The target is an L,D-TPase catalytic domain-containing protein from Rhodospirillales, possibly a single domain of it.

Target sequence: MRITSSNSLLSNGRMYRCVLGKTGVLTKKFEGDGATPSGVFPLIRVLYRPDRMDFPETHLPVFALSPNDGWCDDPAHEDYNKPIKLPHDGSHERLWRDDNIYDIVVVLAYNTSPVIPFMGSAIFIHFAEPSFKSTRGCIALKDVDLLEILKTCSTKTNLHVMEF

The site lies entirely in loops, and the binder is a helical, 90-residue minibinder.

Starting sequence: VSDMKEAIKEAKKLYKKGDNEKLPELFLELAKKFAEIAKEYGIDSDELVNESSKALLKVLKKPPSEKDEEEFEKLYSEAFKKLLEKKKKQ

Computed backbone of the complex, before any changes:
Amino acid sequence: MRITSSNSLLSNGRMYRCVLGKTGVLTKKFEGDGATPSGVFPLIRVLYRPDRMDFPETHLPVFALSPNDGWCDDPAHEDYNKPIKLPHDGSHERLWRDDNIYDIVVVLAYNTSPVIPFMGSAIFIHFAEPSFKSTRGCIALKDVDLLEILKTCSTKTNLHVMEF
Amino acid sequence: VSDMKEAIKEAKKLYKKGDNEKLPELFLELAKKFAEIAKEYGIDSDELVNESSKALLKVLKKPPSEKDEEEFEKLYSEAFKKLLEKKKKQ
Repeated sequence: MRITSSNSLLSNGRMYRCVLGKTGVLTKKFEGDGATPSGVFPLIRVLYRPDRMDFPETHLPVFALSPNDGWCDDPAHEDYNKPIKLPHDGSHERLWRDDNIYDIVVVLAYNTSPVIPFMGSAIFIHFAEPSFKSTRGCIALKDVDLLEILKTCSTKTNLHVMEF
Repeated sequence: VSDMKEAIKEAKKLYKKGDNEKLPELFLELAKKFAEIAKEYGIDSDELVNESSKALLKVLKKPPSEKDEEEFEKLYSEAFKKLLEKKKKQ
């Protein structure tokens, strides 16, 4: 999979509309800069809303979200850029959202091995809002497009993001 | 040693100031140093880098002290020893 522009993703010879971080693509990103990181990122696993979605068709490991699932974005916390259970004493996202943008969450290997404090967290592929509003750094696609792409994804699949 | 003392001093300054833009560069530079040490001793680079970052963060969250480098070195040495023993059992 390859990000080819600020709004285009190439997968299996097909071009898909996407949106990226509101500040564009950065190689030297930091927590809260609103940027999508440049690099090559393995796809790790899929998280899904079992109350809203059927089990997604994919070769990636799949895990059901729970209402108490979060993701630590506290850049100085020992759990930084890791999944957590709520309540949690660090700054975090709640993955069980009221909207649908995290009905499918693809976890990328950005800042995971090792985790570098302050270098950015919670970089996912997820569903775009209907308006295709820019993200804070994630990659977002239309629901039907992401579900199609996932059918051929495995832990050997990489997302390539180049600085424009 | 004096390089680590200056790095901790700079990191505390940036942390207190809330300069989140420069802190990742400092942690990345330190990660490179500790990854090289891990390779030299045949221990897992990711684990040593993670433990070293935890040690530094514990020191950064405290008020400035002349003992900061000593506290870091103590925490780092404890983590390094554990990882070295883990390798020997494998």

At the outset, binder helices 2 and 3 lie against the largely nonpolar target stretch from Ser113 to Met119, with further contacts to target Phe30 and Ala76. All structures and all verdicts on binding here are computed, not measured. Each design is built from, and compared with, the best so far, called the working design.

Problem. What follows from Phe27Tyr in binder helix 2 together with Lys54Ala in helix 3?

Solution. Predicted affinity falls sharply, and the binder cannot be placed reliably. The original Phe27 rests against target Pro117 and Phe118, while Lys54 only grazes target Glu78. A hydroxyl may be unwelcome in that nonpolar contact, though the two mutations are not separated. Both are dropped.

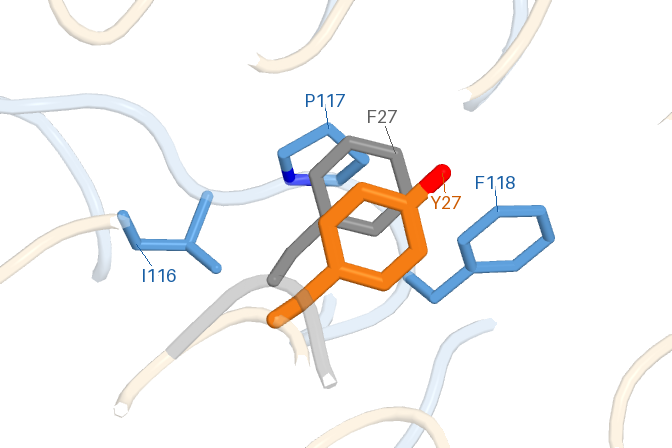
Phe27Tyr, with the old side chain gray, the new one orange, and target Ile116, Pro117 and Phe118 blue. In every panel, a dashed line is a polar contact in that particular model; only those that persist from model to model count as bonds in the text.

Problem. How does the binder fare with Glu21Lys and Leu23Tyr, both in helix 2?

Solution. It is predicted to bind far more weakly, so neither is kept. Glu21 normally meets target Phe30, and Leu23 meets target Phe118, but this design has no dependable pose. The charge reversal, the bulkier ring or both could be responsible.

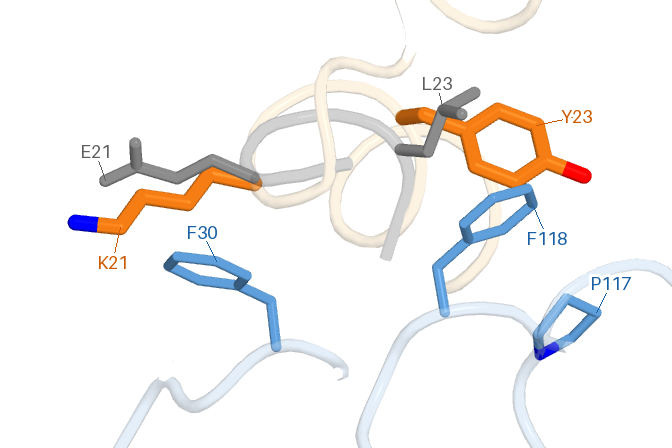
Leu23Tyr and Glu21Lys, overlaid on the earlier pose beside target Phe30, Pro117 and Phe118.

Problem. What does Leu57Trp in helix 3 do on its own?

Solution. Predicted affinity drops steeply, and leucine stays. It fits against target Ala76 and Pro117, whereas tryptophan yields no convincing complex. The double ring is probably too large for that space.

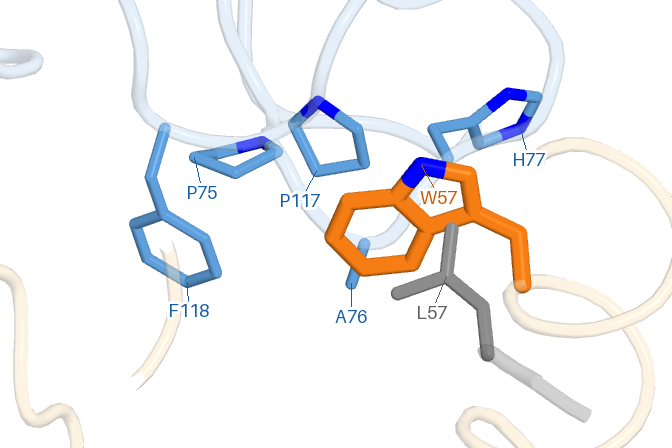
Leu57Trp with target Ala76, Pro117 and their neighbours.

Problem. What comes of Asp3Asn, in a loop near the binder's N-terminus, plus Lys89Ala in helix 4?

Solution. Predicted affinity rises, and both mutations enter the working design. Each removes a charge, but neither position holds a steady contact with the target before or after, so contacts do not explain the gain.

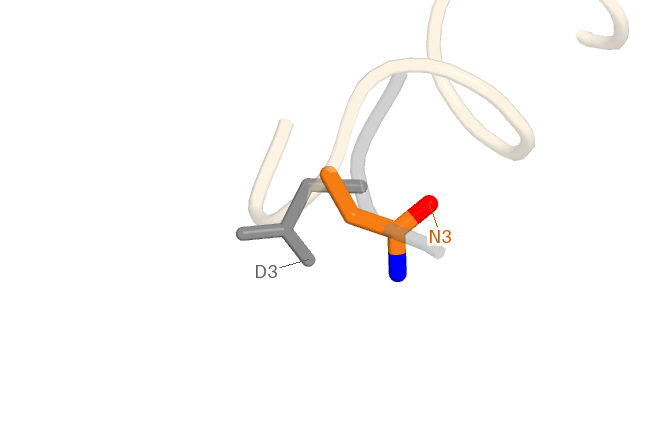
Asp3Asn, with no target residue near enough to draw.

Problem. Suppose helix 2 takes Phe27Trp and helix 3 takes Leu57Phe. What happens?

Solution. The design is predicted to bind much more weakly and is discarded. Both original residues touch target Pro117, with Phe27 also reaching Phe118 and Leu57 reaching Ala76. Enlarging both leaves the pose uncertain, perhaps through crowding around the proline.

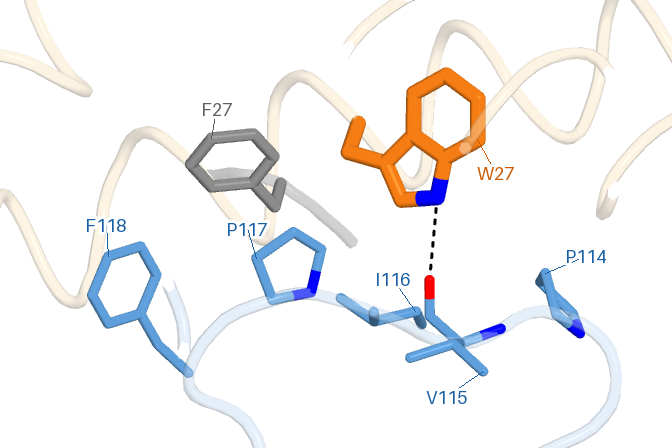
Phe27Trp beside the target stretch from Pro114 to Phe118.

Problem. What is the effect of Glu21Tyr and Ala31Asp in helix 2?

Solution. There is a large fall in predicted affinity, and the working design stands. Glu21 lies against target Phe30 and Ala31 just brushes target Ile116, while their replacements cannot be located with confidence. Aspartate brings a charge near a nonpolar side chain and suits a helix poorly, but the tyrosine may contribute too.

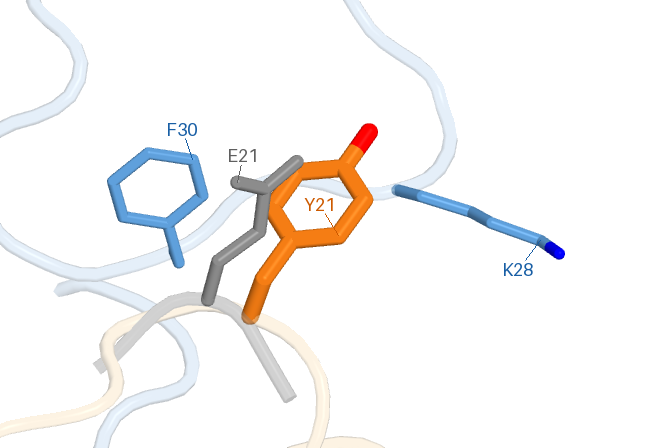
Glu21Tyr, overlaid on the earlier pose near target Lys28 and Phe30.

Problem. How does Pro24Ala in helix 2 change matters?

Solution. The binder is predicted to bind more tightly, and Ala24 is carried forward. Proline contacts target Phe30, Phe118 and Met119, and alanine keeps the latter two. Meanwhile, binder Asn20 gains a hydrogen bond to the backbone of target Glu31, and binder Leu28 settles against target Met119. Alanine has the backbone NH that proline lacks, so it may regularize the helix and seat its neighbours better.

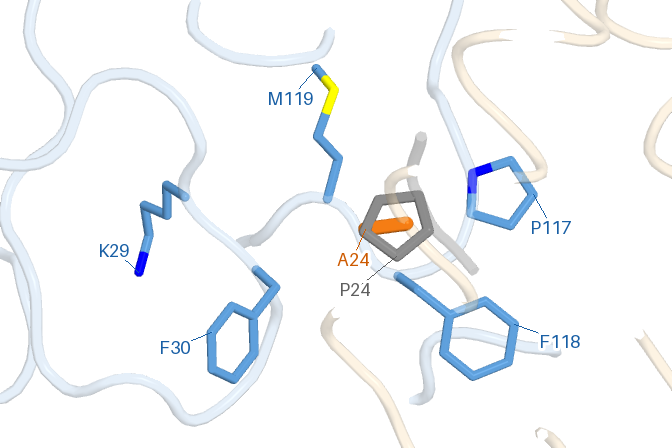
Pro24Ala among target residues including Phe30, Phe118 and Met119.

Problem. What results from Val49Tyr and Lys61Ile in helix 3?

Solution. Predicted affinity falls, so neither is retained. Tyr49 extends valine's contact with target Pro114 to Ile116 and Pro117, and binder Leu60 now reaches target Phe118. However, Ile61 cannot make lysine's hydrogen bond to the backbone of target Ala76 and scarcely touches that residue. Binder Asp46 also loses target Ser113 and Pro114, and binder Ser53 loses target Pro117. These losses appear to outweigh the new packing.

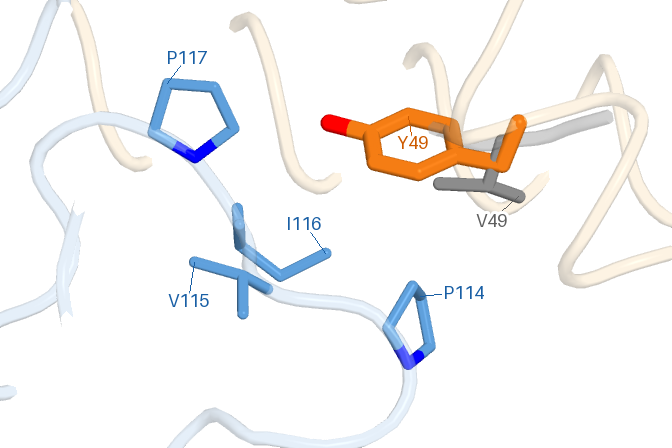
Val49Tyr with target Pro114, Val115, Ile116 and Pro117.

Problem. Where do Ala24Met and Phe27Lys in helix 2 leave the design?

Solution. It is predicted to bind far more weakly and is set aside. Ala24 sits against target Phe118 and Met119, and Phe27 against target Pro117 and Phe118; after mutation, no trustworthy pose emerges. Methionine may overfill a small space, and lysine may put a charge where water cannot reach it.

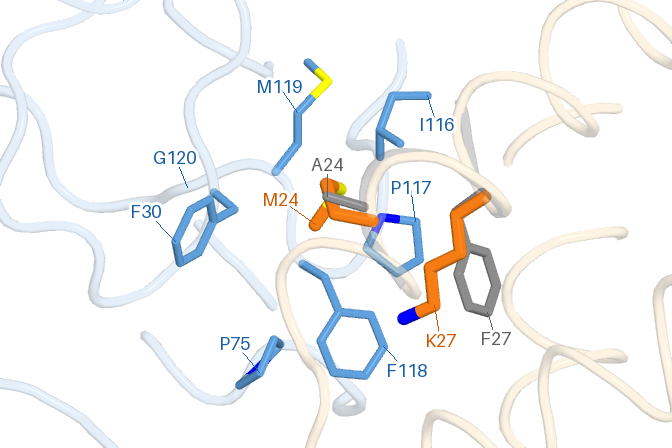
Ala24Met and Phe27Lys, overlaid on the earlier pose near target Pro117, Phe118 and Met119.

Problem. What if Leu23Phe and Phe27Leu exchange two side chains within helix 2?

Solution. Predicted affinity falls a long way, and the exchange is rejected. Both original residues contact target Phe118, with Phe27 also covering Pro117, but the swapped pair gives no reliable arrangement. Composition is unchanged, which suggests that shape and placement matter beyond hydrophobicity.

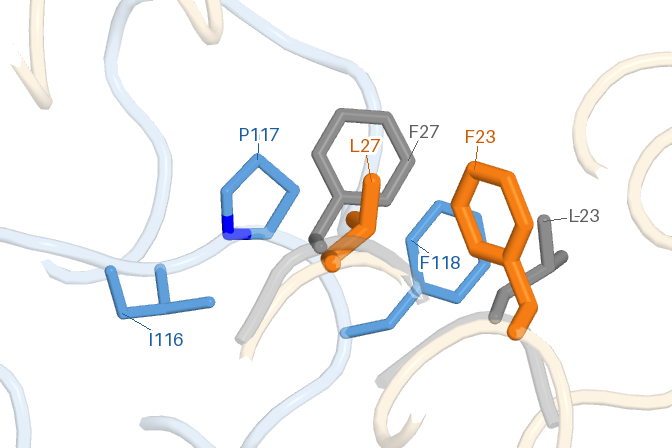
Phe27Leu and Leu23Phe with target Ile116, Pro117 and Phe118.

Problem. How do Leu28Tyr in helix 2 and Asn50Val in helix 3 perform?

Solution. Predicted affinity is essentially unchanged, and neither is adopted. Tyr28 meets target Met119 as leucine does. Asn50 lightly touches target Pro114 and Val115 here, and valine brushes only Pro114. Binder Ala24 and Ala31 gain contact with target Phe30 and Ile116 respectively, while binder Asp46 loses target Ser113. The changes may cancel out.

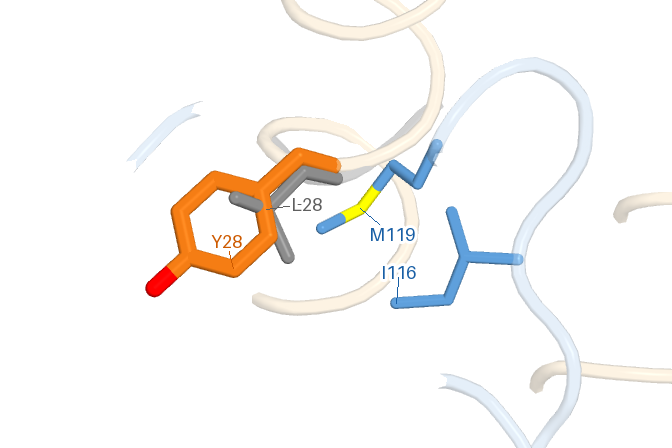
Leu28Tyr with target Ile116 and Met119.

Problem. What do Leu60Ile in helix 3 and Phe80Leu in helix 4 bring?

Solution. This design is predicted to bind more tightly and becomes the working design. Neither position steadily touches the target in either form, so the contacts offer no explanation. Altered packing within the binder is one possibility.

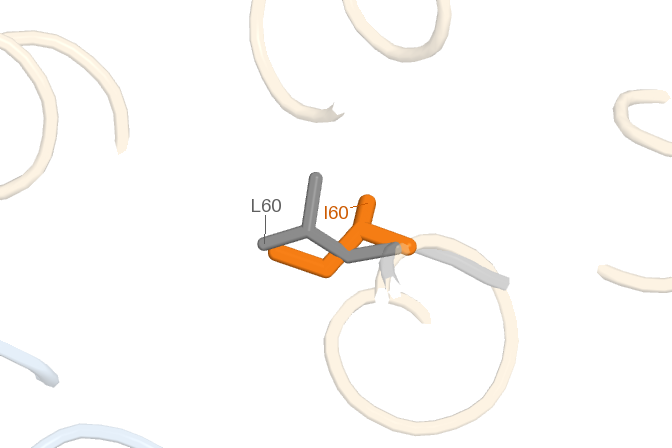
Leu60Ile, with no target residue close enough to show.

Problem. What is the consequence of Phe27Glu alone in helix 2?

Solution. Predicted affinity plunges, and phenylalanine remains. Glutamate still reaches target Pro117 but loses target Phe118. This single mutation isolates the importance of position 27, where trading an aromatic ring for a carboxylate probably both removes packing and partly buries a charge.

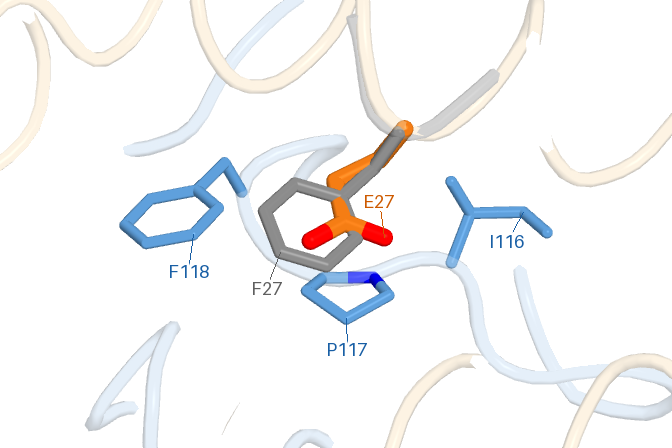
Phe27Glu with target Ile116, Pro117 and Phe118.

Problem. How does the binder respond to Asn20Tyr in helix 2?

Solution. It is predicted to bind about as tightly as before, so Asn20 stays. Tyrosine keeps the contact with target Phe118 and replaces the hydrogen bond to the target Glu31 backbone with packing against Glu31 and Pro75. Binder Leu57 also gains target Phe118. The added packing seems only to repay the lost bond.

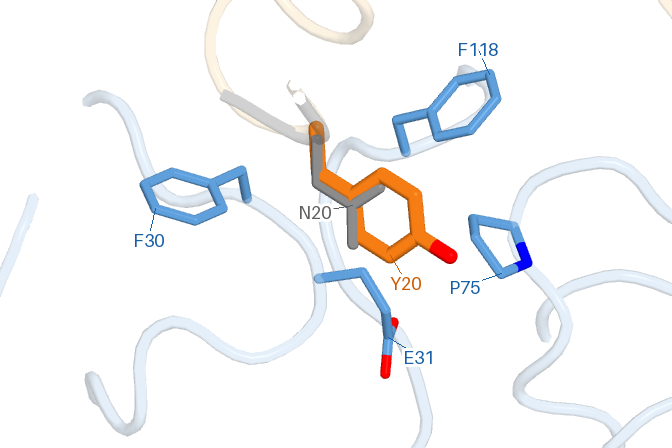
Asn20Tyr with target Phe30, Glu31, Pro75 and Phe118.

Problem. What happens with Tyr15Val in helix 1 and Asp46Val in helix 3?

Solution. The design is predicted to bind more weakly, and both mutations are dropped. Tyr15 reaches target Ala76 and Phe118, whereas the shorter valine makes no lasting contact. Val46 meets target Ser113 and Pro114 just as aspartate does. The lost ring is the likelier cause, although it is not tested alone.

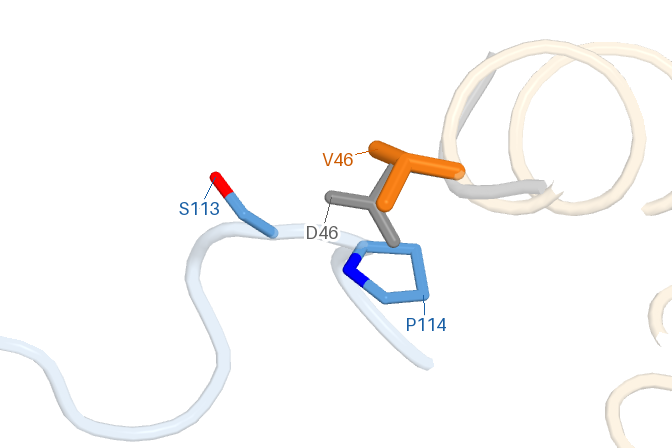
Asp46Val with target Ser113 and Pro114.

The best design overall carries Asp3Asn, Pro24Ala, Leu60Ile, Phe80Leu and Lys89Ala. It is predicted to bind far more tightly than the starting design, and its interface is modelled with confidence.

Final sequence: VSNMKEAIKEAKKLYKKGDNEKLAELFLELAKKFAEIAKEYGIDSDELVNESSKALLKVIKKPPSEKDEEEFEKLYSEALKKLLEKKKAQ

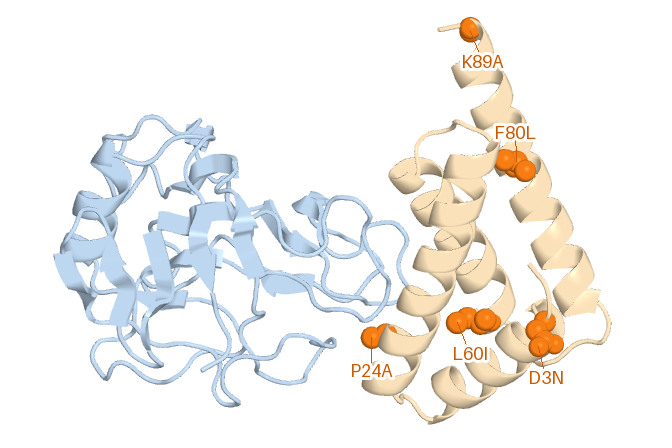
The final complex, with the target pale blue, the binder pale orange and side chains that differ from the start as orange spheres.

For this target, the predictions favor a closely fitted nonpolar surface around its Pro117 and Phe118, supplied by binder Tyr15, Leu23, Phe27 and Leu57. Phenylalanine at 27 and leucine at 57 have the clearest support, since every design that replaces either fares far worse. The evidence for Tyr15 and Leu23 comes only from paired mutations. At binder position 24, against target Phe118 and Met119, the small, helix-friendly alanine is preferred to proline.

Around this centre, the favored design uses polar Asn20, Asn50 and Lys61 to hydrogen-bond to the target backbone at Glu31, Val115 and Ala76 respectively, while binder Glu21, Leu28, Asp46, Val49 and Ser53 complete the packing. Positions 20, 28 and 50 tolerate the alternatives tried, and mutations outside the interface can also raise predicted affinity. The predictions argue against adding charge or bulk to the nonpolar centre, rearranging its side chains, or accepting new contacts at the expense of several established ones.